Side-chain replacements in a nanobody modelled against a molybdate-binding protein

The target, a molybdate transport system substrate-binding protein from Burkholderiales: MLQHILVRRSAPLLAGFMLLAAGAAHAADIRVVSSGGFAQAYKNLAPAYERASGDHLVSEWGPSMGTTKNAIPARLARGEPIDVVIMVGDALDKLMQEGRLVPGSKVVLANSPIACAVRRGAAKPDISTTEGLRSAFLKADKVAYSDSASGVYIETQLMNKLQISEQMQGKAAKIPATPVGEIIAHGQADFGCQQRSELLPVDGIDIVGLLPPEVQKMTQFSAALVPGGKEPEAGRALLRFLAAPANAGAIEATGLEPAAAPAPTPAMH

The starting nanobody (VHH): QVQLVESGGGLVQAGGSLRLSCAASGFTVSKHFMYWYRQAPGKEREWVAAIYPKKDLTEYADSVKGRFTISRDNAKNTVYLQMNSLKPEDTAVYYCYVHLLSDYWGQGTQVTVSA

Predicted complex (target, then binder):
Amino acid sequence: MLQHILVRRSAPLLAGFMLLAAGAAHAADIRVVSSGGFAQAYKNLAPAYERASGDHLVSEWGPSMGTTKNAIPARLARGEPIDVVIMVGDALDKLMQEGRLVPGSKVVLANSPIACAVRRGAAKPDISTTEGLRSAFLKADKVAYSDSASGVYIETQLMNKLQISEQMQGKAAKIPATPVGEIIAHGQADFGCQQRSELLPVDGIDIVGLLPPEVQKMTQFSAALVPGGKEPEAGRALLRFLAAPANAGAIEATGLEPAAAPAPTPAMH
Amino acid sequence: QVQLVESGGGLVQAGGSLRLSCAASGFTVSKHFMYWYRQAPGKEREWVAAIYPKKDLTEYADSVKGRFTISRDNAKNTVYLQMNSLKPEDTAVYYCYVHLLSDYWGQGTQVTVSA
């Protein structure tokens, strides 16, 4: 007697697959590549976005510029499947001008100021003026700064603007891998400057102020959509979430200045 | 004139050890942040180790922590990298580096670790 293939539970399997496939609104997998300057703010906000939206964030990291394998321009040039980039605004603008990003999709997320620090308990120079900042550099025995964008600005532009480039010979310390604040906390430099967001989490230092406005270099962090991304609508929803005033406090907590004003604190206090 | 001259590279079996030297001239190594970098074929140059001017504090990349030791001999104006428990992925040209408002690199010394 032949076994009938129709009775062999094909209906339960088909019904199960049909219901799961038909009823599964696939949560969007939004592919994000972020540069390091916004990474802490993004990591703070990403779980909240996933909970609120039901989407999944597939996150990768890479610098805003340069030719390394993981750099955002290199990823785009080889056609990696990416929905959203988060990067330094000037580099984003260049990619936009080159037709590599969706026109009009740029959202400014935050601005990042450069601040300076001394070891906890050390005398705090007044750097609120250009003259005070210049004096702080000149009086230091060792001055630390990074090999990243803030350190490039400090060495190639700020020192010239302060007219101290020659005096920094022998005491300028470009720090290639360690947070500048750690160098200061361990007593290897008397004074140092980096993005405020990079100094803020370091224990053992006192942040003495921002660079004065006339010599400050604000780094903008922005996001945009990539053409041909699989999730353009979900990607746009992510951009609105990251830029929303309700989320500005989470950005500010990392030492960045959010582009949107923070939501007002309830008056209960 | 600032110069950095590396030596001590060579071919070694996995699990073996090498000690690299960086003889410096034109400045005093004990007064400055001194670094070792390496560059594997087809890769970017990467930081490996640092020795700081005060109290000989040291730091290491995660990939070498516990296996490599940076040190200096102030009388010889020389920085060392002791490399233990070598792995094939440690194969690279190793560079001594100092920043004195300009970047100064040694010529590099080849380290090859066979499986």

The site centres on a target strand, A172 to I175, and the following loop, P176 to T178. Around these lie the helical residues E155, M159, M168, Q169 and I183, the strand residue K142 and the loop residue Q188. Numbering is sequential along each chain and follows no antibody scheme, so any residue numbered above 115 is the target's.

All structures here are computational predictions, and every outcome is calculated from the modelled interface rather than measured. Each mutant is made from the best design so far, the incumbent, and compared with it.

The first mutant is L57Y, in the binder's CDR2, where the leucine rests against target H186. Predicted binding is improved, and the mutant becomes the incumbent. The tyrosine keeps that contact and also hydrogen-bonds to H186, which may account for the gain. Elsewhere, binder L101 now touches E155.

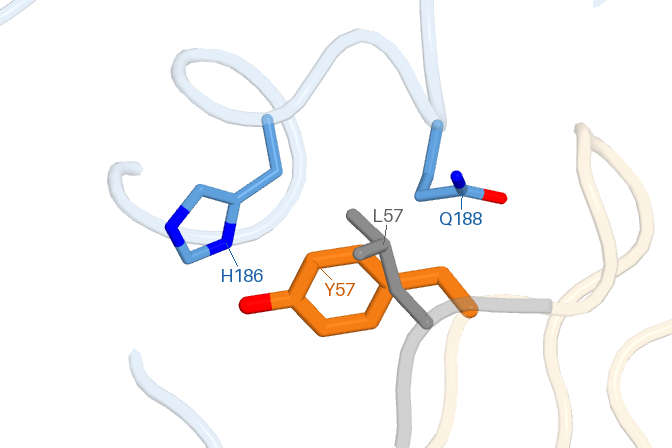
L57Y beside target H186 and Q188, with the old side chain in gray, the new one in orange and target residues in blue. Throughout, dashed lines are the polar contacts of just the one model drawn; only those that persist from model to model count as bonds in the text.

L101S changes a CDR3 leucine that nestles among target E155, M159, M168, Q169 and A172. The replacement is expected to hurt badly and is dropped. No reliable pose emerges, plausibly because a small polar side chain leaves this partly hydrophobic hollow unfilled.

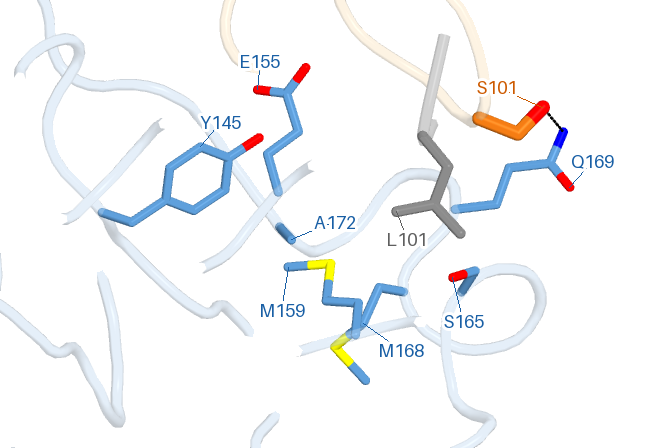
L101S with target E155, M159, M168, Q169 and A172.

P53T replaces a CDR2 proline that only grazes target Q188. This is expected to help, and it joins L57Y in the incumbent. The threonine backbone hydrogen-bonds to Q188, perhaps because removing the proline ring frees the loop and provides an amide hydrogen. Binder Y57 gains contact with Q188 and binder E59 with T178, although binder Y52 loses its hydrogen bond to T178.

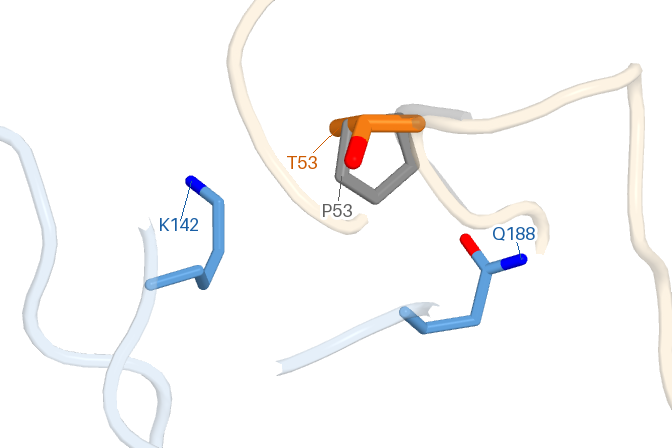
P53T near target K142 and Q188.

L101F puts an aromatic ring in place of the leucine, which in this incumbent touches target E155, Q169 and A172. Predicted binding is sharply reduced, so leucine stays. The phenylalanine lies against M168, Q169 and A172 but no longer E155. Hydrophobicity alone is apparently insufficient, and the rigid ring may be the wrong shape.

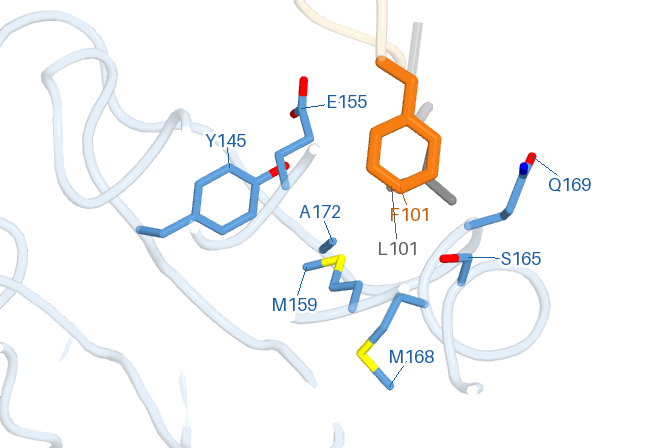
L101F among target E155, M168, Q169 and A172.

L101T exchanges the same leucine, with the same neighbours, for a short branched residue. A large reduction in predicted binding rules it out. Threonine reaches only Q169, suggesting that it is too short to fill the space.

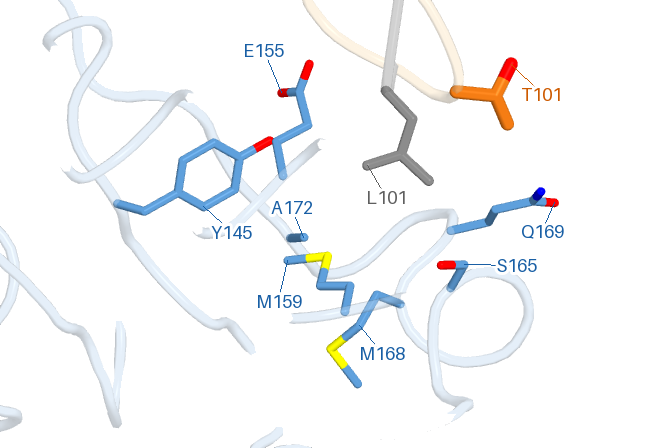
L101T with target E155, Q169 and A172.

D103W alters the CDR3 aspartate that forms a salt bridge with target K174. The mutant is expected to bind much more weakly and is discarded. It cannot be placed on the target with confidence, and either the missing charge or the bulk of tryptophan could be responsible.

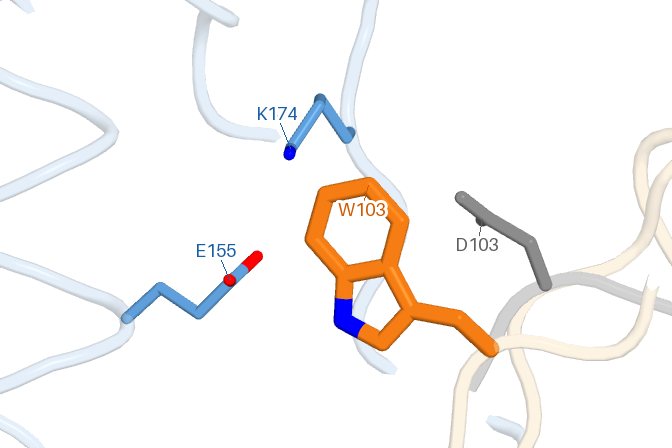
D103W beside target E155 and K174.

H99N replaces a CDR3 histidine that hydrogen-bonds to target E155 and lies against both E155 and K174. Predicted binding is reduced, and histidine is retained. Asparagine hydrogen-bonds to Y145 and E155 and still touches K174, but it no longer packs against E155. Binder L101 also trades E155 for M159. The added hydrogen bond seems not to repay the lost packing of the ring.

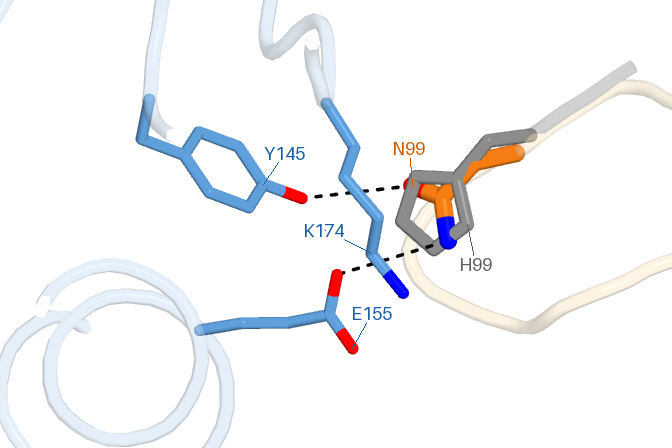
H99N with target Y145, E155 and K174.

K54W/D103Q changes both CDR2 and CDR3. The lysine forms a salt bridge with target D141, touches Q188 and hydrogen-bonds to it through the backbone, while the aspartate pairs with K174. Together the replacements are expected to hurt severely, and neither is kept. The nanobody adopts a different pose, with W54 against K142, V143, A173, I175, I183 and Q188, and Q103 hydrogen-bonded to E155. Both salt bridges are gone, a possible cause that cannot be assigned to either replacement alone.

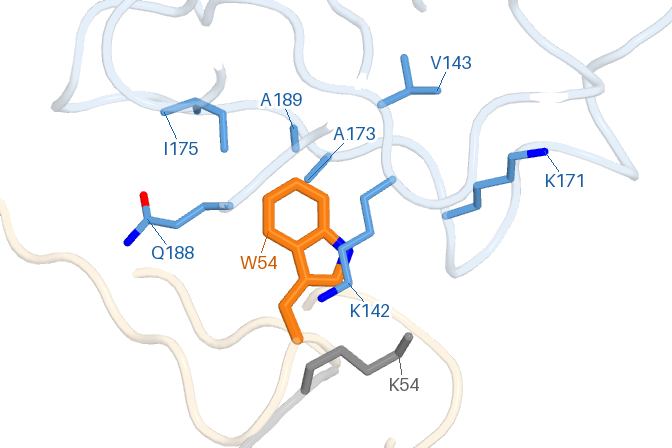
K54W near target K142, V143, A173, I175 and Q188, with the incumbent superposed on the mutant's pose.

L101E introduces a carboxylate where the leucine meets target E155, Q169 and A172. Predicted binding is greatly reduced, and the incumbent stands. The models give no dependable pose. Burying a negative charge near E155 and the methionines would probably be costly.

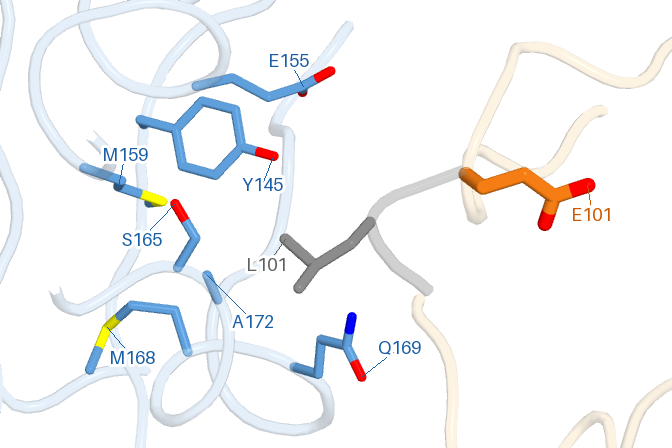
L101E with target E155, M159, M168, Q169 and A172.

V29F/Y57S combines a replacement in CDR1, where the valine has no consistent target contact, with one in CDR2, where the tyrosine hydrogen-bonds to H186 and touches H186 and Q188. The pair improves predicted binding and is carried forward alongside P53T. F29 likewise makes no consistent contact, and S57 only brushes Q188. The binder also loses the contact of Y37 with P176, the salt bridge of K54 with D141 and the hydrogen bond of E59 with T178. These contacts do not explain the gain. F29 might brace CDR1 from within, but neither replacement is tested alone.

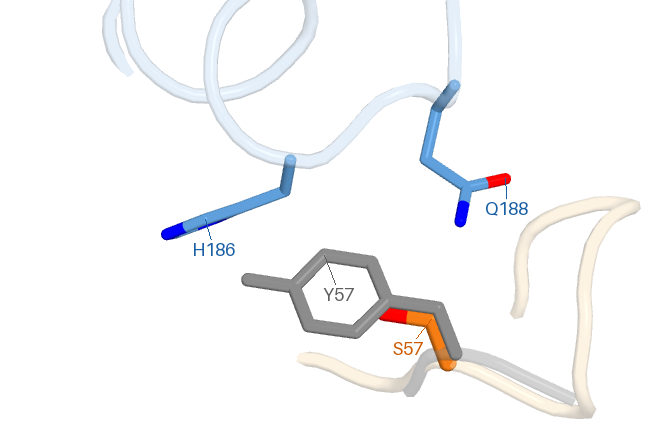
Y57S beside target H186 and Q188.

Y35A truncates a CDR1 tyrosine that hydrogen-bonds to the backbone of target K174 and rests on P176. It is expected to hurt greatly and is rejected. No convincing pose is found, presumably because alanine can supply neither the hydroxyl nor the ring.

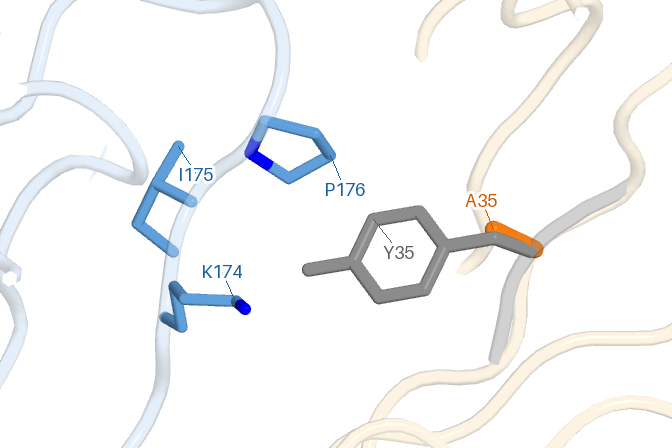
Y35A superposed on the incumbent's pose, with target K174, I175 and P176.

H32Q replaces a CDR1 histidine that by now only skims target Q169 and G170. Predicted binding is essentially unchanged, and the incumbent keeps its histidine. Glutamine touches G170 and hydrogen-bonds to its backbone, but such a bond may do little more than replace one to water.

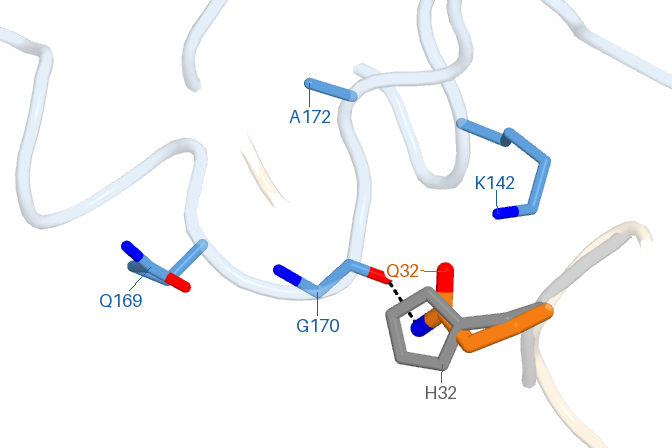
H32Q near target K142, Q169, G170 and A172.

K31L/Y52N alters a CDR1 lysine whose backbone hydrogen-bonds to target K142, and a CDR2 tyrosine that again hydrogen-bonds to T178 and covers I183 and Q188. Predicted binding is much reduced, so both are set aside. The pose becomes uncertain. Loss of the tyrosine is the more obvious suspect, since leucine could keep a backbone bond, but the two effects are not separated.

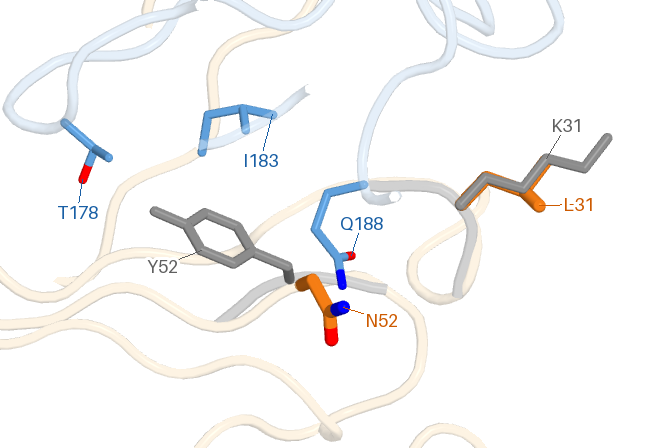
K31L/Y52N superposed on the incumbent's pose, with target T178, I183 and Q188.

H99D/L101Y replaces the CDR3 histidine that contacts target E155 and K174, together with the leucine seated among E155, M159, M168, Q169 and A172. The combination is expected to hurt heavily and is not adopted. It yields no trustworthy pose. Aspartate may repel E155, and tyrosine may fit poorly, as phenylalanine seems to, so either could contribute.

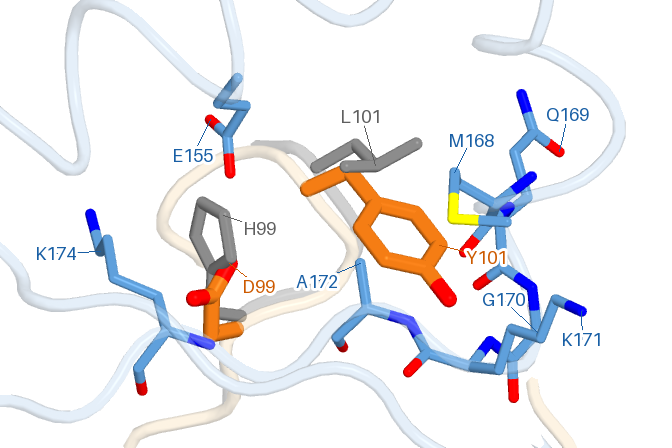
H99D/L101Y superposed on the incumbent's pose, with target E155, M168, Q169, A172 and K174.

Y35V puts a branched aliphatic residue in place of the tyrosine that meets target P176 and the K174 backbone. Predicted binding is strongly reduced, and tyrosine remains. As with alanine, no pose is well supported, suggesting that a little hydrophobic bulk cannot stand in for the tyrosine's reach and hydrogen bond.

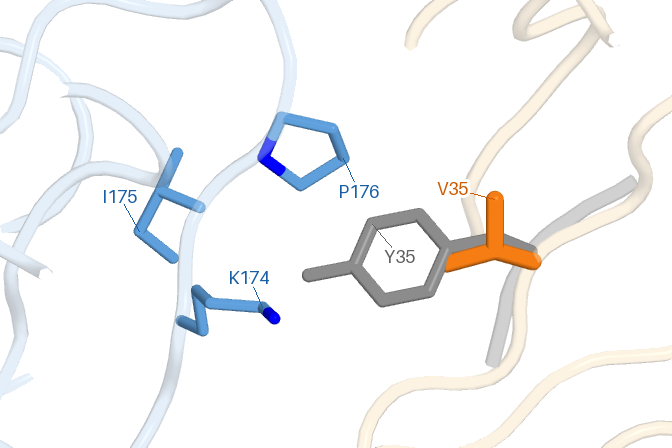
Y35V beside target K174, I175 and P176.

H99N is now made in the incumbent carrying F29 and S57, where the histidine still hydrogen-bonds to target E155 and lies against E155 and K174. This time the predicted reduction is large, and the mutant is again dropped. Asparagine keeps the E155 hydrogen bond and the K174 contact but does not pack against E155. It also lacks its earlier bond to Y145, which may explain the heavier cost.

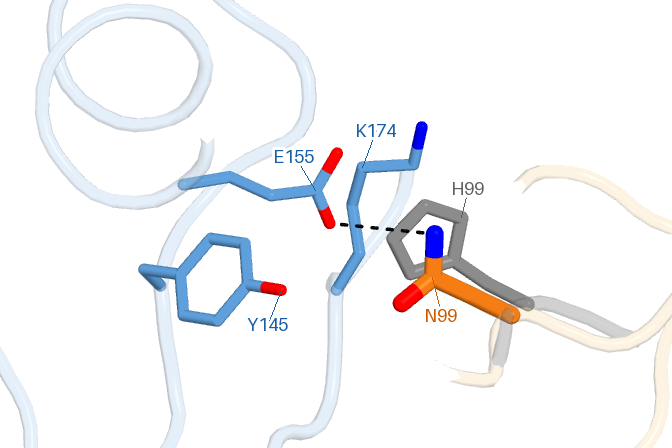
H99N with target Y145, E155 and K174.

F33Y/Y35N changes two CDR1 aromatics. The phenylalanine lies on target K142, A173, I175, I183 and Q188, and the tyrosine engages P176 and the K174 backbone. The pair is expected to hurt considerably, with a large loss that leaves the incumbent in place. No credible pose results. Given the other replacements at position 35, losing that tyrosine could be enough, so the effect of F33Y is unknown.

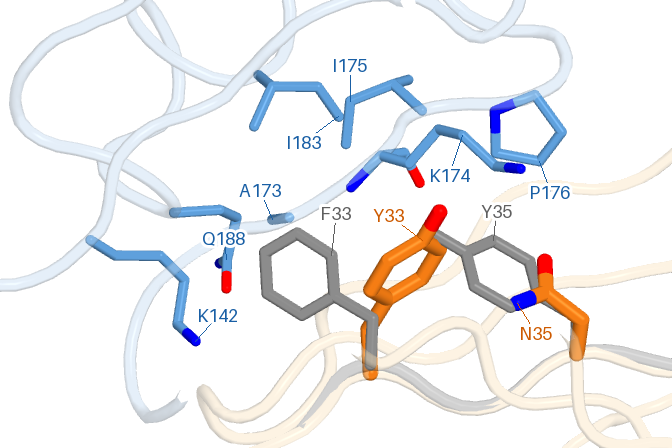
F33Y/Y35N superposed on the incumbent's pose, with target A173, K174, I175, P176, I183 and Q188.

The best design overall is V29F/P53T/L57S relative to the start. Its predicted binding is greatly improved, although the modelled interface carries only moderate confidence.

Its sequence is: QVQLVESGGGLVQAGGSLRLSCAASGFTFSKHFMYWYRQAPGKEREWVAAIYTKKDSTEYADSVKGRFTISRDNAKNTVYLQMNSLKPEDTAVYYCYVHLLSDYWGQGTQVTVSA

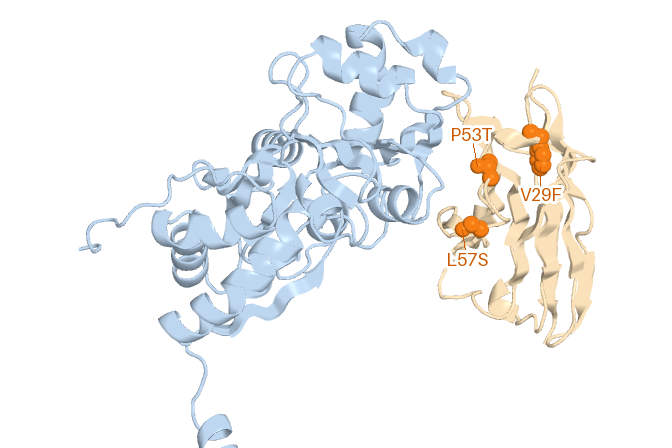
The whole final complex, with the target in pale blue, the binder in pale orange and side chains that differ from the start as orange spheres.

Against this target, the predictions favor a binder that grips the A172 to P176 segment and its flanks. In CDR3 they favor leucine at 101 for the hollow by M159, M168 and A172, histidine at 99 against E155, and aspartate at 103 opposite K174. In CDR1 they favor tyrosine at 35, reaching the K174 backbone and P176. Binder F33 and Y52 cover the patch around I183 and Q188 with aromatic rings, though neither is replaced alone. Threonine is preferred to proline at 53, where the backbone can bond to Q188, while positions 32 and 57 appear more tolerant. The changes to avoid, by these predictions, are small polar, acidic or aromatic residues at 101, short side chains at 35, asparagine at 99 and giving up the aspartate at 103.